The target was a bacterial BolA family transcriptional regulator.

Target sequence: MRVQLNMNSTQRIAIIKQRLQEHFSPESLEVIDDSEKHRGHPGSLTGAGHYTVLIAAECFANKSRIVVHREIYGILNDLIPQEIHALQIKVLSAIS

Starting minibinder sequence: QALSPAVRKALYDMVDAFIMAEQFSEEQAEQIMEDIYEELMELAGGDPRIVRRYFRIFIRLYRRYRRRQ

All structures and changes in binding reported here were computed, not measured.

Versus the starting design, the binder mutant D35V was predicted to bind better. In helix 2 of the binder, D35 had only grazed target R65, I66 and H69, whereas V35 packed against I66 and H69. A small hydrophobic side chain probably suited this patch better than a carboxylate, which is costly to bury. Binder E39 also gained a salt bridge to target R65. This mutant became the reference.

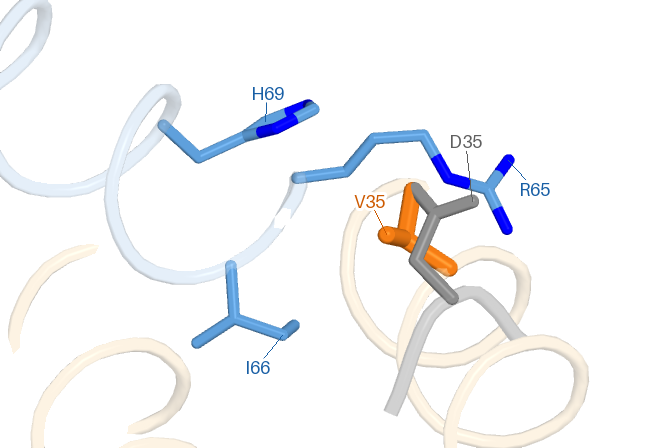
D35V near target R65, I66 and H69, with the old side chain gray, the new one orange and target residues blue. Throughout, dashed lines are the polar contacts of just the one model drawn; the discussion ignores those that don't recur across predictions.

For A21G/F24W/E27I/Q28E, the predicted effect on binding was strongly unfavorable, and no reliable complex was obtained. In the reference, binder A21, F24 and Q28 all lay against target Y73, and E27 hydrogen-bonded to target H50. Changing so much around one tyrosine may have disrupted the fit, but no single mutation could be blamed. The reference was kept.

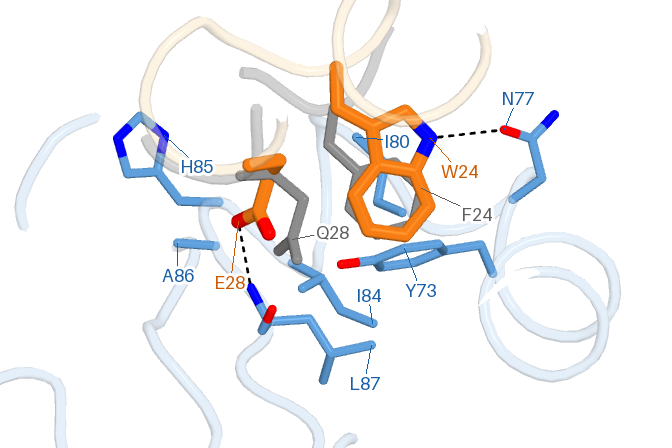
Q28E and F24W with target Y73, N77, I80 and I84 to L87.

The computed verdict on R8Q/Q28D/Q31G/I32M was greatly reduced binding. Binder D28 retained the hydrogen bonds to target Y73 and the L87 backbone but no longer packed on Y73 or A86. Of the target residues covered by I32 (I66, H69 and Y73), M32 reached only H69. Position 8 made no stable contact either way, and G31 may have destabilized helix 2. The mutations were discarded.

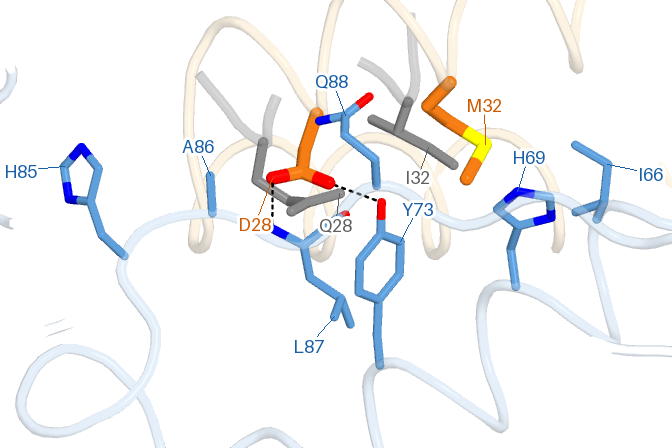
Q28D and I32M with target I66, H69, Y73 and H85 to Q88.

The binder bearing D16N/S25A/E27R/E39A was predicted to engage the target far less tightly than the reference, and could not be placed with confidence. The mutations removed three acidic side chains, including E39, the partner of target R65, and altered loop residue S25, which had hydrogen-bonded to the target H85 backbone. Poorer charge complementarity with an arginine-bearing surface was a plausible cause. The reference stood.

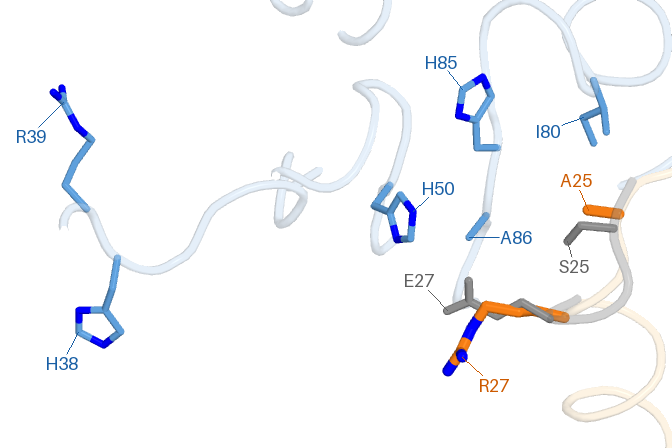
E27R and S25A with target H38, R39, H50, I80, H85 and A86.

Q28P/Q31V/I36H/E38Q in the binder was expected to lower affinity sharply, and again gave no dependable binding mode. Proline could not supply the side-chain hydrogen bonds of Q28 and may have distorted helix 2. The mutant also replaced I36, which had packed on target I66, and neutralized E38, which had paired with target R65. It was not retained.

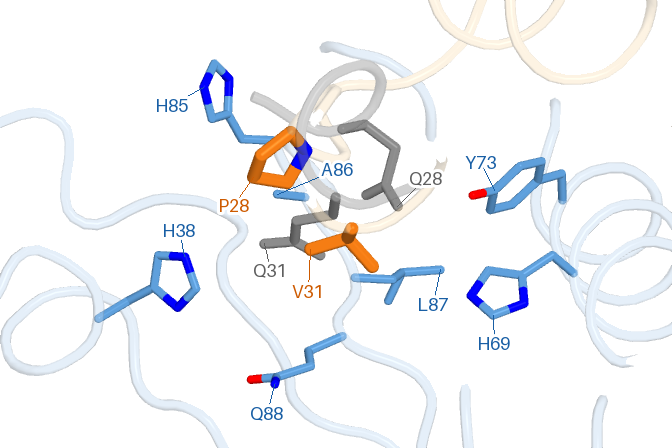
Q28P and Q31V, laid onto the reference pose, with target H38, H69, Y73 and H85 to Q88.

Versus the reference, Q28D alone was predicted to bind worse. The shorter side chain still hydrogen-bonded to target Y73 and the L87 backbone, but lost its packing on A86. Binder S25 lost its hydrogen bond to the target H85 backbone, while Q31 gained one to the I89 backbone. In this background, the exchange along the target strand was apparently a poor one, and Q28 was kept.

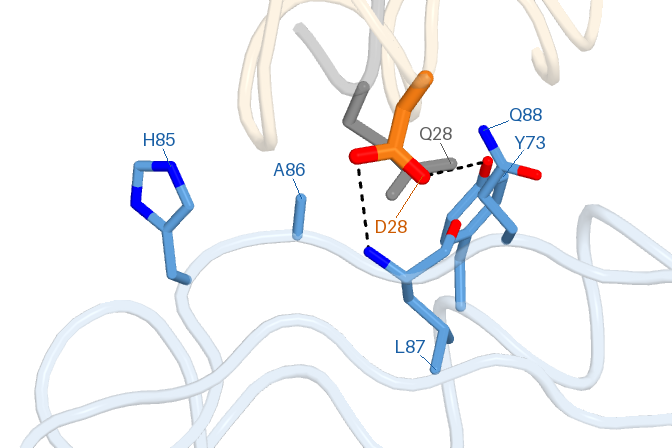
Q28D with target Y73 and H85 to Q88.

For D13Y/D16Y/M20L/I32L, the computed effect on binding was unfavorable. The new tyrosines in binder helix 1 packed on target V67 and R70, but the salt bridge from D13 to R70 was gone. L20 kept the contacts of methionine, whereas L32 touched H69 without reaching I66 or Y73. The added aromatic surface seemingly did not make up for these losses, and the reference was unchanged.

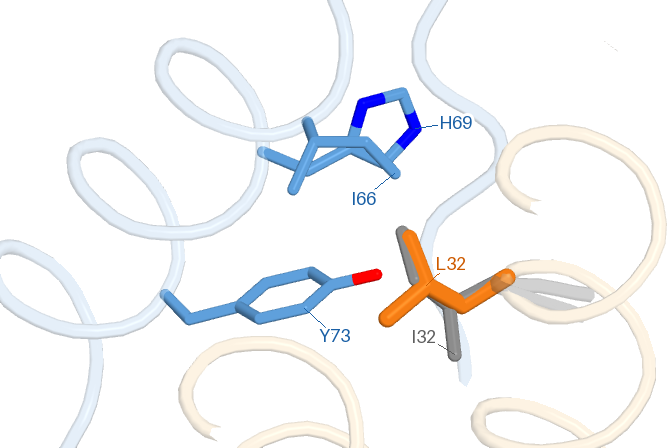
I32L with target I66, H69 and Y73.

The predicted verdict on D16P/Q28E/E38M/E42D was greatly reduced binding. Binder E28 lay against target Y73 but formed neither of the hydrogen bonds made by Q28. M38 gave up the salt bridge to target R65, although D42 preserved its own. A proline within helix 1 may have added strain. None of the mutations was adopted.

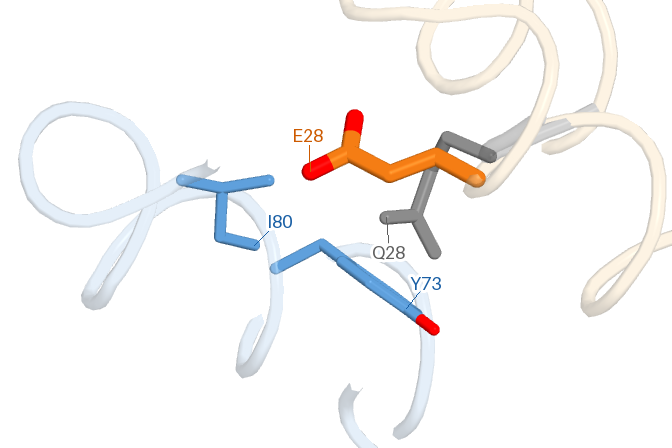
Q28E with target Y73 and I80, with the old binder laid onto the new pose.

The binder bearing M14G/I19A/Q23R/Q28D was predicted to engage the target more tightly than the reference. R23 packed on target I80, which Q23 had scarcely reached, and F24 gained contact with target N77. Here D28 retained all the contacts of glutamine, including A86. G14 largely withdrew from target I66, and position 19 remained off the interface. Because Q28D alone had been unfavorable, the gain presumably depended on the accompanying mutations, perhaps through a small repositioning of the binder. All four were carried into the new reference.

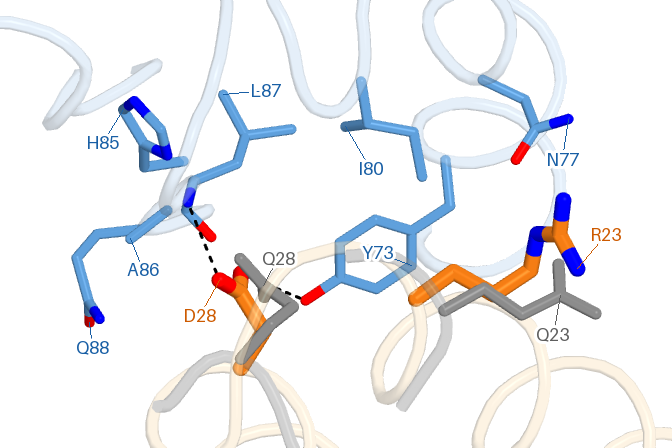
Q28D and Q23R with target Y73, N77, I80 and H85 to Q88.

A17G/D28L/I32V/E39M was expected to lower affinity severely, and no credible complex emerged. Leucine could not reproduce the hydrogen bonds from binder D28 to target Y73 and the L87 backbone. The other mutations altered residues that had packed on target R70 (A17), H69 (I32) and I66 (E39), so the cause could not be isolated. The reference was retained.

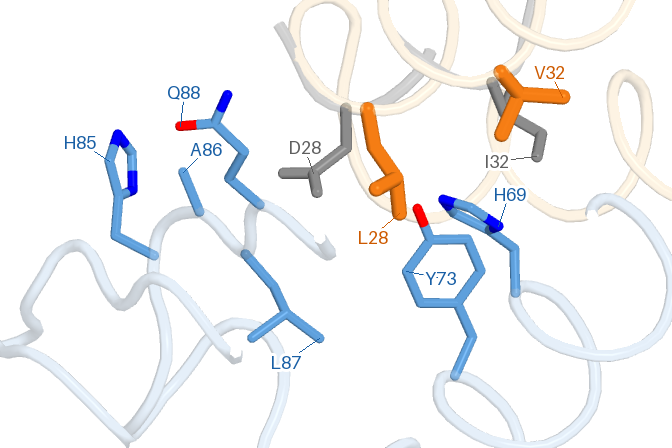
D28L and I32V with target H69, Y73 and H85 to Q88.

Versus the reference, F24Y/D28S/I36A/E39P was predicted to bind far worse. Binder F24 had nestled among target Y73, L76, N77, I80, I84 and L87; Y24 kept only Y73 and I80, suggesting that its hydroxyl fitted this largely hydrophobic pocket poorly. S28 held the L87 backbone but lost Y73, and neither A36 nor P39 maintained contact with target I66. The mutant was set aside.

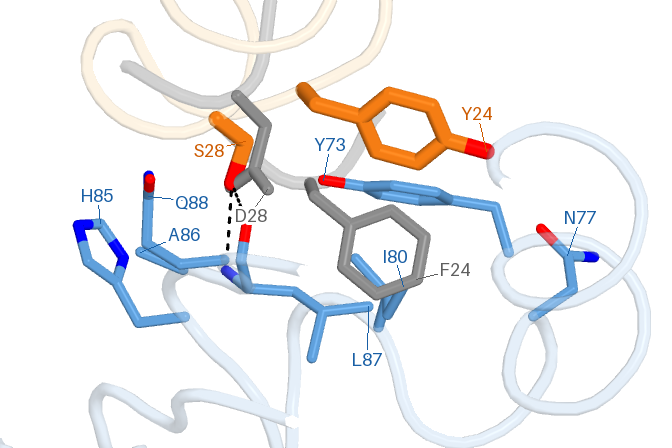
F24Y and D28S with target Y73, N77, I80 and H85 to Q88.

For K9Q/M20L/I32M/I57E, the predicted effect on binding was favorable. Binder M32 packed on both target I66 and H69, where isoleucine in the reference had reached only H69. L20 stayed on target Y73 but left R70, and neither Q9 nor E57, in helix 3, made a stable contact. The reach of methionine may have helped, although I32M and M20L had each appeared in a less favorable mutant and neither was tested alone. This mutant became the reference.

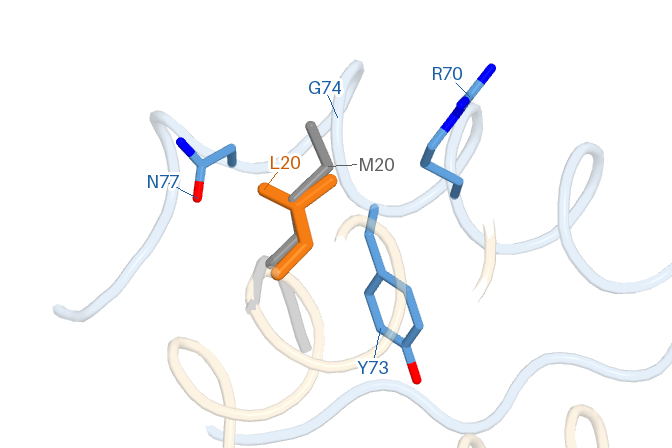
M20L with target R70, Y73, G74 and N77.

The computed verdict on D28E/V35I/I36F/E38F was greatly reduced binding. The longer E28 kept the hydrogen bond to the target L87 backbone but lost that to Y73. Binder I35 and F36 both lost their packing on target I66, suggesting that the extra bulk was poorly accommodated, and F38 made no lasting contact. The salt bridge from binder D13 to target R70 also disappeared. The reference stood.

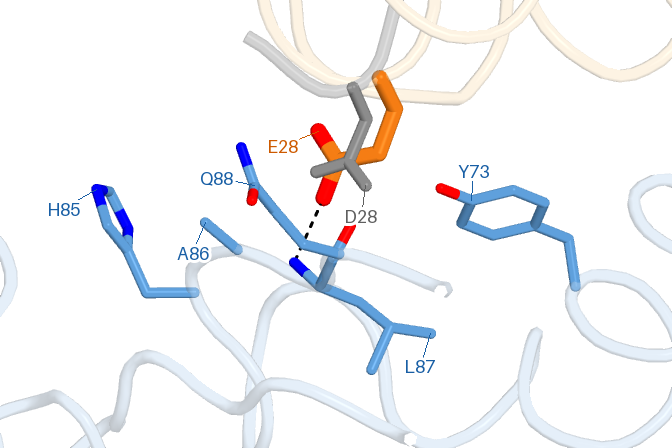
D28E with target Y73 and H85 to Q88.

The binder bearing A2P/D28Q/Q31A/M32F was predicted to engage the target far less tightly than the reference. Q28 preserved both hydrogen bonds, F32 added packing on target Y73, and position 2 stayed off the interface. However, A31 lost the contacts of glutamine with target Q88 and the I89 backbone, and binder F24 slipped away from target L76 and N77. These losses may have contributed, but the contacts did not fully explain so large a drop. The mutations were dropped.

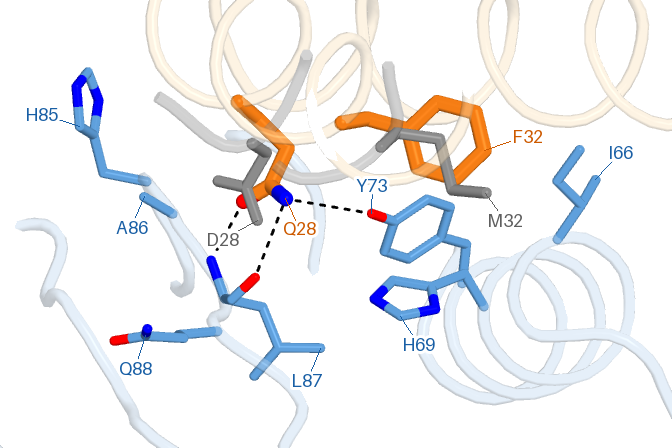
D28Q and M32F with target I66, H69, Y73 and H85 to Q88.

L20M/F24A/D28E/E39A was expected to lower affinity substantially. Binder A24 only brushed target I80, vacating the pocket that phenylalanine had filled, and E28 again lacked the hydrogen bond to target Y73. M20 regained target R70 and A39 still touched I66. The emptied pocket was a likely contributor, and the reference was kept.

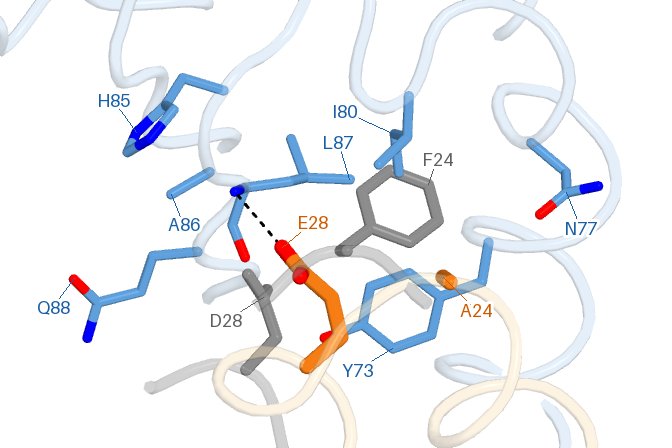
D28E and F24A with target Y73, N77, I80 and H85 to Q88.

Versus the reference, F24Y/E27F/D28N/I36Y was predicted to bind far worse. Binder Y24 hydrogen-bonded to target N77 but lost L76, I84 and L87, while N28 no longer hydrogen-bonded to Y73. F27 packed on target A86 and Y36 remained on I66, but binder V35 lost I66 and D13 lost its salt bridge to R70. The new contacts apparently did not compensate, and the mutant was not retained.

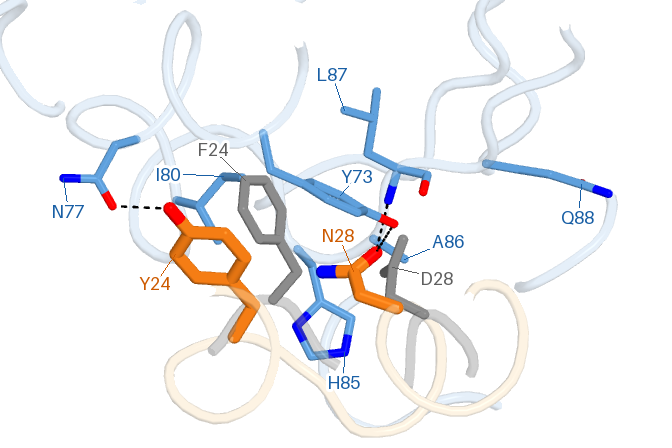
F24Y and D28N with target Y73, N77, I80 and H85 to Q88.

For F18L, the predicted effect on binding was essentially neutral. Neither side chain at this helix 1 position made a stable contact with the target, consistent with the lack of change. F18 was kept.

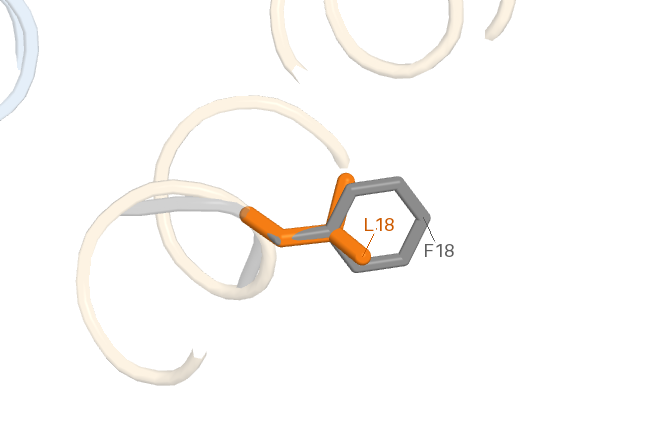
F18L, with no target residue close enough to be drawn.

The best design was therefore the reference carrying K9Q/M14G/I19A/M20L/Q23R/Q28D/I32M/D35V/I57E. It had a confidently modelled interface and was predicted to bind far better than the starting design.

Final sequence: QALSPAVRQALYDGVDAFALAERFSEEDAEQMMEVIYEELMELAGGDPRIVRRYFREFIRLYRRYRRRQ

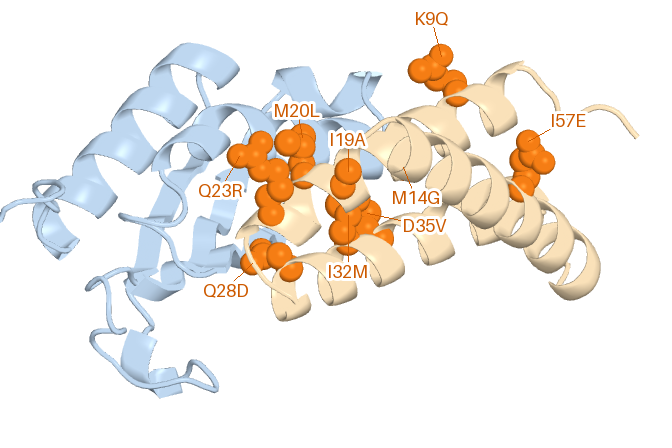
The final complex, with the target pale blue, the binder pale orange and side chains that differ from the start as orange spheres.

Overall, the predictions favored a binder that surrounded target Y73 and covered the nearby I66/H69 patch. Phenylalanine at binder position 24 filled the pocket formed by target Y73, L76, N77, I80, I84 and L87, while L20 and A21 also packed on Y73. Position 28 favored a polar side chain able to hydrogen-bond to both target Y73 and the L87 backbone, with the choice of aspartate or glutamine apparently depending on the rest of the binder. Binder Q31 extended this contact along the target strand to Q88 and I89. The I66/H69 patch favored moderately sized hydrophobic residues, namely binder M32, V35 and I36, and D35V was the only gain traced to a single mutation. An acidic residue at binder position 13 complemented target R70.

The predictions disfavored mutants with tyrosine, tryptophan or alanine at binder position 24; glutamate, asparagine, serine or a nonpolar residue at 28; aromatic residues at 32 or 36; or proline in the interface helices. Mutants that removed acidic partners of target R65 or R70 also fared poorly. These mutations were all made in combination, so their individual costs remained inferences.